Scientist: The target is a bacterial citrate lyase subunit beta-like protein, with this sequence: MIRIRRSLLFMPGNEMRKILKGAQLGPDAVIMDIEDGVAPDRKEEARRTIREALETVDFGQTERLVRINPIGSGLEVDDLRATVGGKPDGYVIPKVESAEQVRWVSRWLAAAERRHGWEVGSIRLVLLIETARGVLNAASIAAADDRIDALAFGSEDYAGDVGAIRTRESLEILYARSHVVTAAAAYGRQAIGTVFIDLHDLDAFRAEAEFELQLGYTGKLAIHPRQVPVIHDVFTPSPEEVERARKLLEAFEAHKAEGRGAFAYEGKMVDMPIVRAAQWVLARAREQ
The starting minibinder is: MKEEELEKIIEKFKSEVKEAINFFLSQGKKYTKSLIAAFFDVLEGVYQDFLEDLEELEEKYNEN

Co-folded model of the target and the binder:
């Protein structure tokens, strides 16, 4: 069963004090970063700090993720070696561009899991799709391996890669963000929405999160603690939504024995797409 | 038929070994000690998956 994460909060991997604050805040996941949140000359410090945090910090129910440097950068193997012994719950892989990159890491992890006596596949993957090539290959990336829990969209890196100018309307990234959620859905993965860099405008942040939910995203990356409560509010189904979904599924079960793929409910035709949407609401509610 | 299932397992193994080799060679000029060791770790993972597939097949036919 795929773990659904509403909030994933980035923490610089070389700053133990911030990691401790992130653990206390209680997001669904923290991402201890070795990549762009850490200066090149601090990446060794981040590796050591993250390993220490994995071994000594009480994260409670918060999932412990580590973002390594891009596959092919020459840094990623040392990132994995330094941290895997702390048994993180998973890795965030940035700038994923091919299924082969995913399979390479997965096979490396399988060897590490076996050496540690852990179940193969227990360390999970969240894949950042944030380049033109990654977007164009998103379907094959999403299909690549059973470790994949989620695809996350990275709007700022994507815009930089394609030469787009970011705007409040975000039309310049609409194709990419829609393609990513489609790829995730096609292979049963969670889709995680992008960071929002304006730390002061929580109303705009909420509007983006609501738009992402409309598109099929069920979680969002956060770069500041104040964003986490907004994410939880947007991505947690209301009691009314849960009850409506439950009643619709009860009606579906009542009509299932008739062998029909569609039925009338509250004056509307309901078919399998609408049934699946209700099932998704209940699945998101169970994570809470 | 047991033979067809074995052939699929062998072809999977061959394909995964070839992919790992091709990916390693595509890394260009950065063949550090770390990357070389990671390549061997990846090959070990591929090999262990192959053994597990063979063990599963053996168990399936030993129950009959």

Colleague: All the structures and effects on binding here are computed predictions, not measurements.

Scientist: In the binder's second helix, E52 forms a salt bridge with the target's R114. Is E52->D likely to make the binder stickier?

Colleague: No, binding is likely about unchanged. D52 keeps the salt bridge, so a shorter acid seems to serve as well. The binder keeps E52.

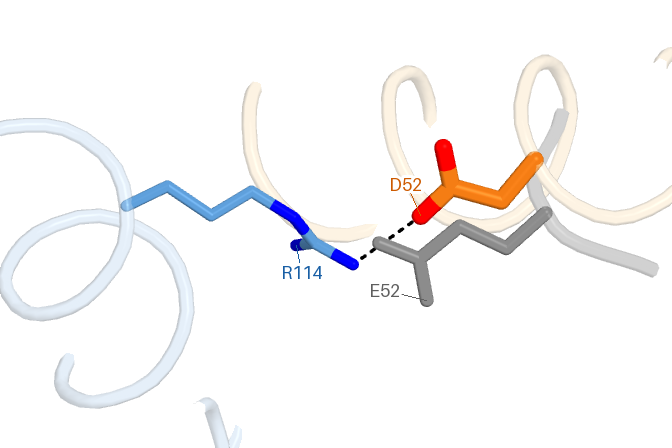
E52->D beside the target's R114, with the old side chain gray, the new one orange and target residues blue. These views use one predicted model apiece and draw its polar contacts as dashes; some don't hold up in repeat predictions, and the text doesn't count them.

Scientist: On the same helix, D41 pairs with the target's R81 and R115, and both rests against and hydrogen-bonds to its W108. Is binding lost with D41->I?

Colleague: Yes, predicted binding declines sharply, and the binder has no reliable placement. Isoleucine can't hydrogen-bond through its side chain, which may leave those polar target groups unsatisfied. D41 stays.

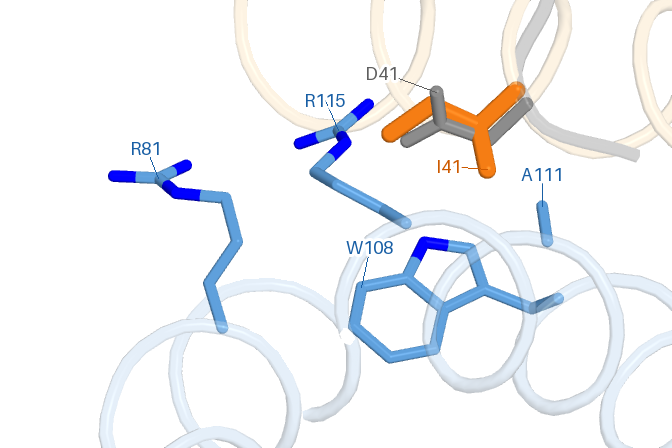
D41->I with the target's R81, W108, A111 and R115.

Scientist: The binder's D49 also has a salt bridge to R114. Does D49->Q make a better binder?

Colleague: Yes, it's predicted to, and this becomes the best design so far. Q49 hydrogen-bonds to R114, and the backbone of the binder's G45 now does too. A neutral amide may let that arginine settle closer to the helix.

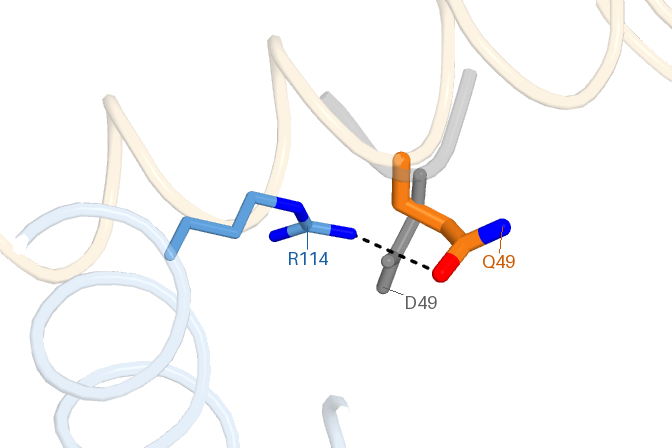
D49->Q beside the target's R114.

Scientist: Back to E52 and its bridge to R114. Does the E52->R variant outperform the best design so far?

Colleague: No, it's predicted to underperform, so we drop it. R52 finds no lasting partner, and the binder's S34 loses a backbone hydrogen bond to the target's R81. Since either acid works at 52, the likely problem is facing R114 with another positive charge.

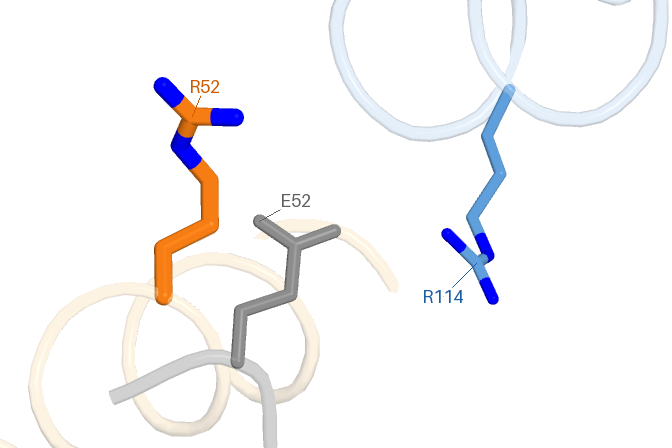
E52->R beside the target's R114.

Scientist: Take D41 again, among the target's R81, W108 and R115. Is D41->T likely to make the binder stickier?

Colleague: Yes, likely stickier, and it's now the best design so far. T41 lies against W108 and hydrogen-bonds to R115. The binder's E44 gains contact with the target's A111, though the S34 backbone bond to R81 goes. So position 41 needs no charge. Threonine is branched like isoleucine, but its smaller size and hydroxyl probably suit this polar spot.

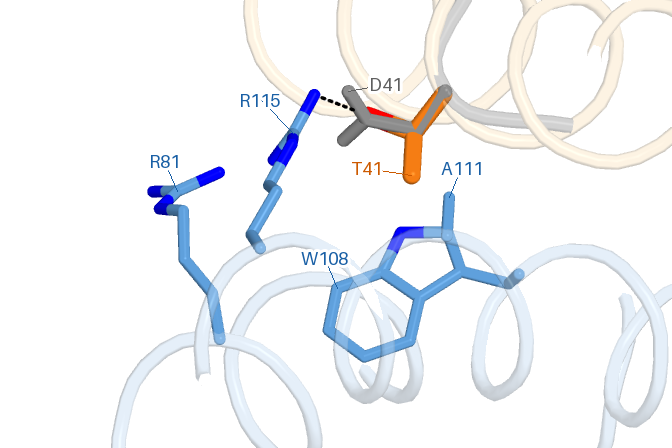
D41->T with the target's R81, W108, A111 and R115.

Scientist: A20, in the binder's first helix, only grazes the target's W104, while Q49 hydrogen-bonds to R114. Is binding lost with A20->K and Q49->D together?

Colleague: Yes, predicted binding falls steeply, with no dependable docking, and neither swap is kept. Earlier designs docked with D49, so I suspect the long, charged lysine beside W104, but this variant doesn't separate the two.

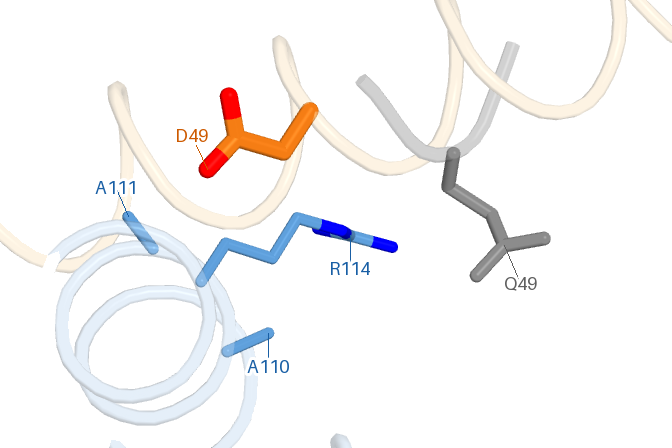
Q49->D with the target's A110, A111 and R114, the variant laid onto the earlier design's pose.

Scientist: The binder's E19 bridges to the target's R103 and R107 while touching the like-charged E100. Its L35 just brushes W104. Do E19->V and L35->Q make a better binder?

Colleague: No, a far worse one by prediction, with no clear position on the target. Valine removes the repulsion from E100 but also the salt bridges, and glutamine puts a polar group near W104. Either could be responsible, and both are dropped.

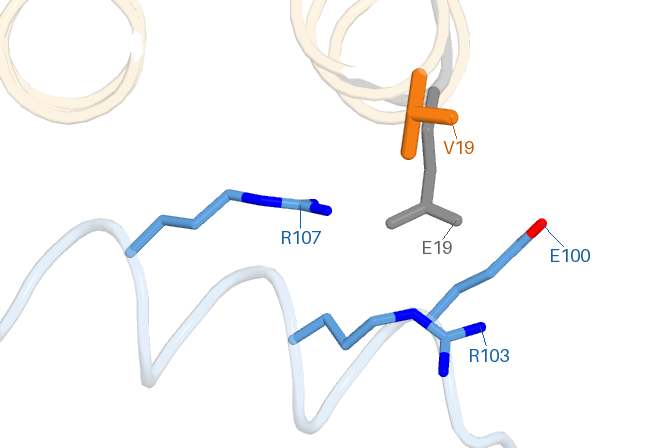
E19->V with the target's E100, R103 and R107.

Scientist: F23, in the binder's first helix, nestles against the target's I71, E100, Q101 and W104. Does the F23->E variant outperform the best design so far?

Colleague: No, it's predicted to underperform badly, and no convincing complex forms. Glutamate probably fails to replace the ring's nonpolar contact with I71 and W104, and it brings negative charge close to E100. F23 stays.

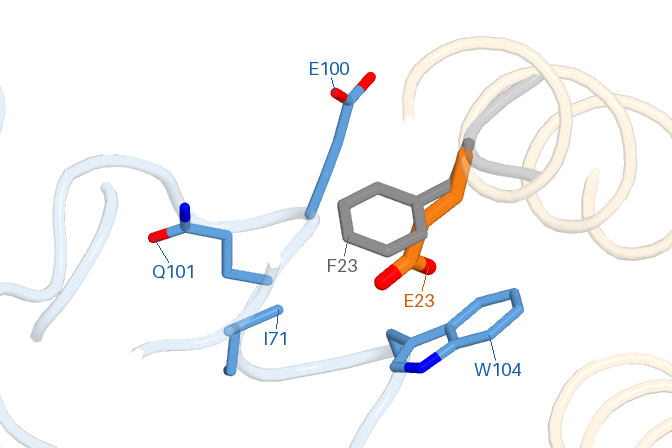
F23->E with the target's I71, E100, Q101 and W104, the variant laid onto the earlier design's pose.

Scientist: Consider that same F23 along with the binder's V46, which leans on the target's R107. Are F23->Y and V46->Y likely to make it stickier?

Colleague: No, likely much less sticky, and its placement becomes uncertain. The added hydroxyl at 23 or the much bulkier ring at 46 could crowd the interface. I can't tell which, and neither carries forward.

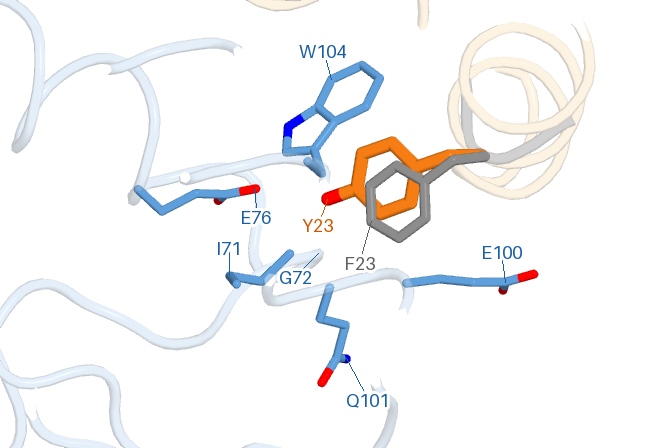
F23->Y with the target's I71, G72, E76, E100, Q101 and W104, the variant laid onto the earlier design's pose.

Scientist: The binder's V42 sits against the target's W104, R107 and W108. Is binding lost with V42->Y?

Colleague: Yes, modelled binding declines heavily, leaving no trustworthy arrangement, so the swap is rejected. Valine seems to fill a tight hollow by the tryptophans, where a large ring could push the proteins apart.

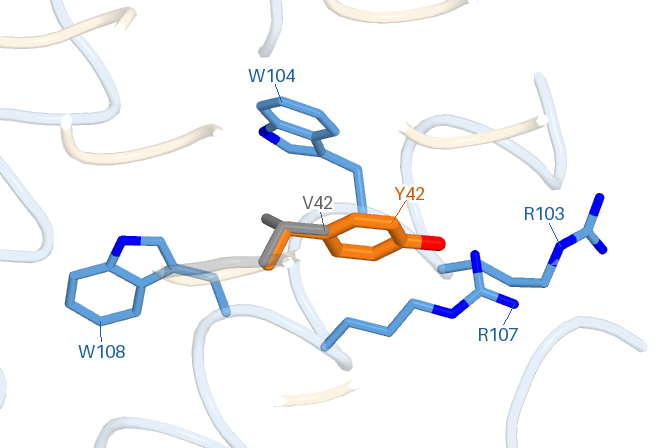
V42->Y with the target's R103, W104, R107 and W108, the variant laid onto the earlier design's pose.

Scientist: At that same spot by the tryptophans, does V42->L make a better binder?

Colleague: No, it's predicted to be far worse, again without a settled binding mode. Leucine is nonpolar too, but longer and branched farther out. With the tyrosine result, that suggests shape matters here as well as hydrophobicity. V42 stays.

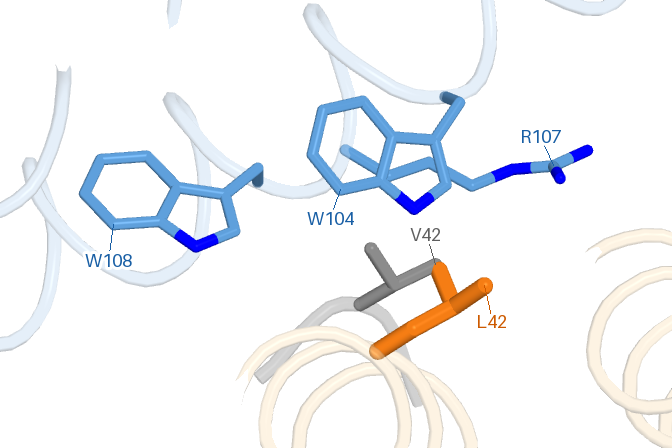
V42->L with the target's W104, R107 and W108.

Scientist: The binder's F39 touches W104, as does F23, which also reaches I71, E100 and Q101. Does a variant with F23->Q and F39->L outperform the best design so far?

Colleague: No, it's expected to bind far worse and can't be placed reliably. Removing both rings probably strips much of the cover from W104, though each swap's share is unknown. Both phenylalanines stay.

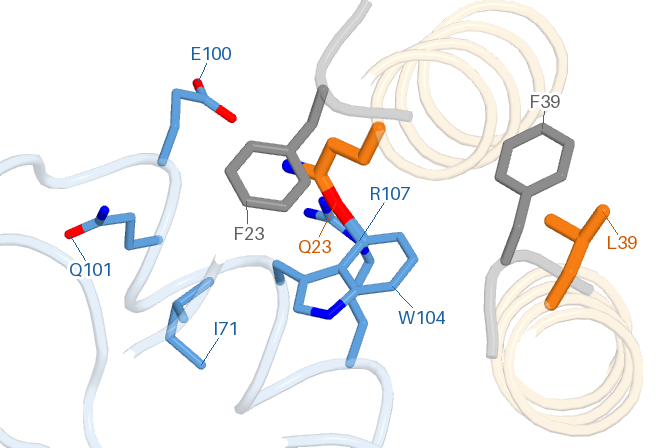
F23->Q and F39->L with the target's I71, E100, Q101, W104 and R107.

Scientist: The binder's Q49 still hydrogen-bonds to R114. Is Q49->E likely to make it stickier?

Colleague: No, likely less sticky, so Q49 remains. E49 hardly reaches R114 despite the opposite charge. Glutamine has now beaten both acids, perhaps because the binder already has acidic neighbors such as E52 on this face.

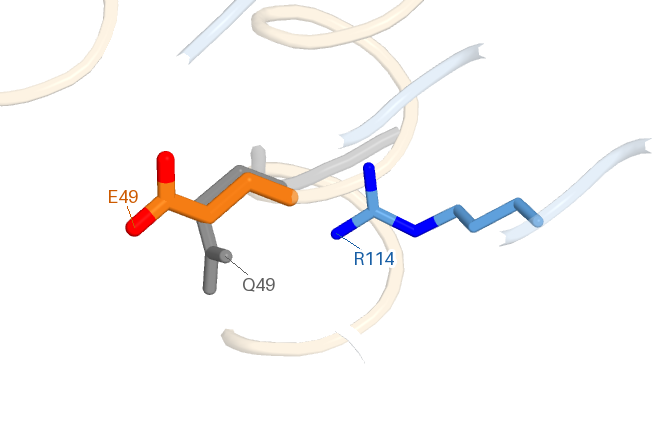
Q49->E beside the target's R114.

Scientist: In the binder's second helix, A37 has no stable contact with the target, and Q48 rests on R114. Is binding lost with A37->E and Q48->G?

Colleague: No, predicted binding improves, making this the best design so far. E37 forms a salt bridge with the target's R81, G48 only skims R114, and Q49 loses its hydrogen bond to R114. The new bridge is a plausible reason, but the swaps come together, so neither can take the credit.

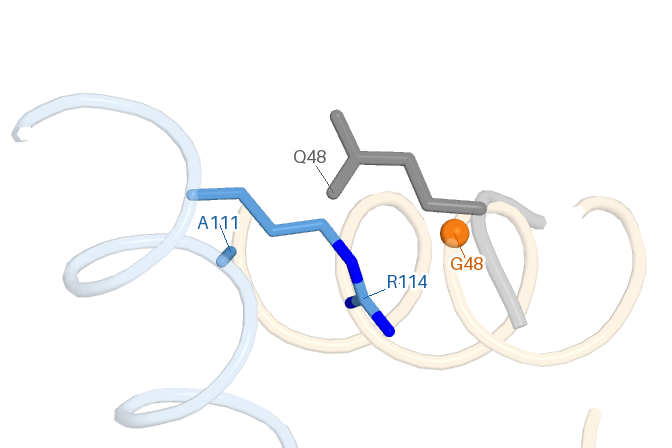
Q48->G with the target's A111 and R114.

Scientist: The binder's E44 touches the target's A111 and now bridges to R115, while F23 remains against I71, E100, Q101 and W104. Do F23->Y and E44->H make a better binder?

Colleague: No, a far worse one in the predictions. Y23 keeps I71, E100 and W104 but loses Q101. H44 gives up the salt bridge and only grazes A111 and R114, and the binder's T41 loses its hydrogen bond to R115. Releasing R115 may be costly, but tyrosine at 23 appears in another poor variant and is never tried alone. Neither swap is kept.

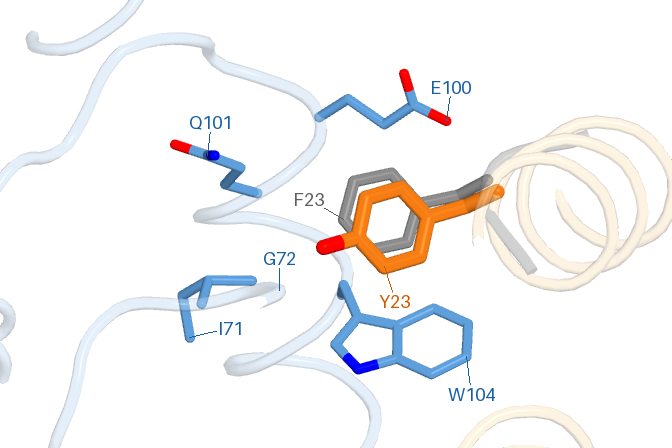
F23->Y with the target's I71, G72, E100, Q101 and W104.

Scientist: Which design is best overall?

Colleague: The one carrying A37->E, D41->T, Q48->G and D49->Q. It's predicted to bind far better than the start, with a confidently modelled interface. Its sequence is: MKEEELEKIIEKFKSEVKEAINFFLSQGKKYTKSLIEAFFTVLEGVYGQFLEDLEELEEKYNEN

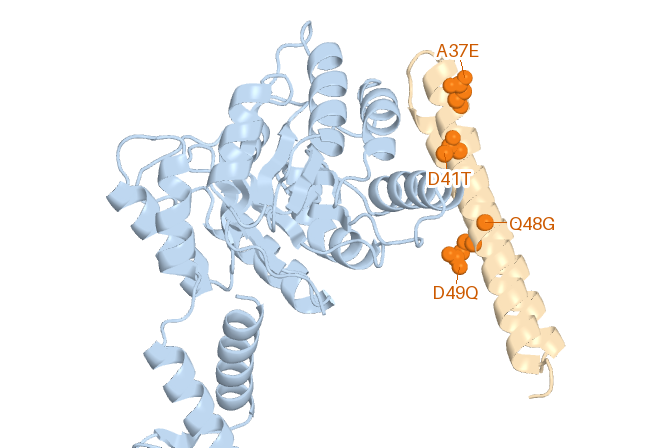
The final complex, with the target pale blue, the binder pale orange and side chains that differ from the start as orange spheres.

Scientist: So what does this target want from a binder?

Colleague: The predictions favor a closely fitted nonpolar core over the target's W104 and W108. The binder supplies F23, F24 and F39 against W104, and a compact valine at 42 against both tryptophans. At 41, beside W108 and R115, they favor small, hydrogen-bonding threonine over aspartate, and strongly over isoleucine.

Around that core, they favor acids that can reach the target's arginines: the binder's E16 for R107, E19 for R103 and R107, E37 for R81, E44 for R115, and either acid at 52 for R114. Of these, only 52 is tested by itself. Position 49 does better with neutral glutamine, so a nearby arginine doesn't always call for an acid.

They argue against larger side chains at 42, a positive charge at 52, acids at 23 or 49, and isoleucine at 41. Every variant replacing F23 fares much worse, even with tyrosine, although only glutamate is tried alone.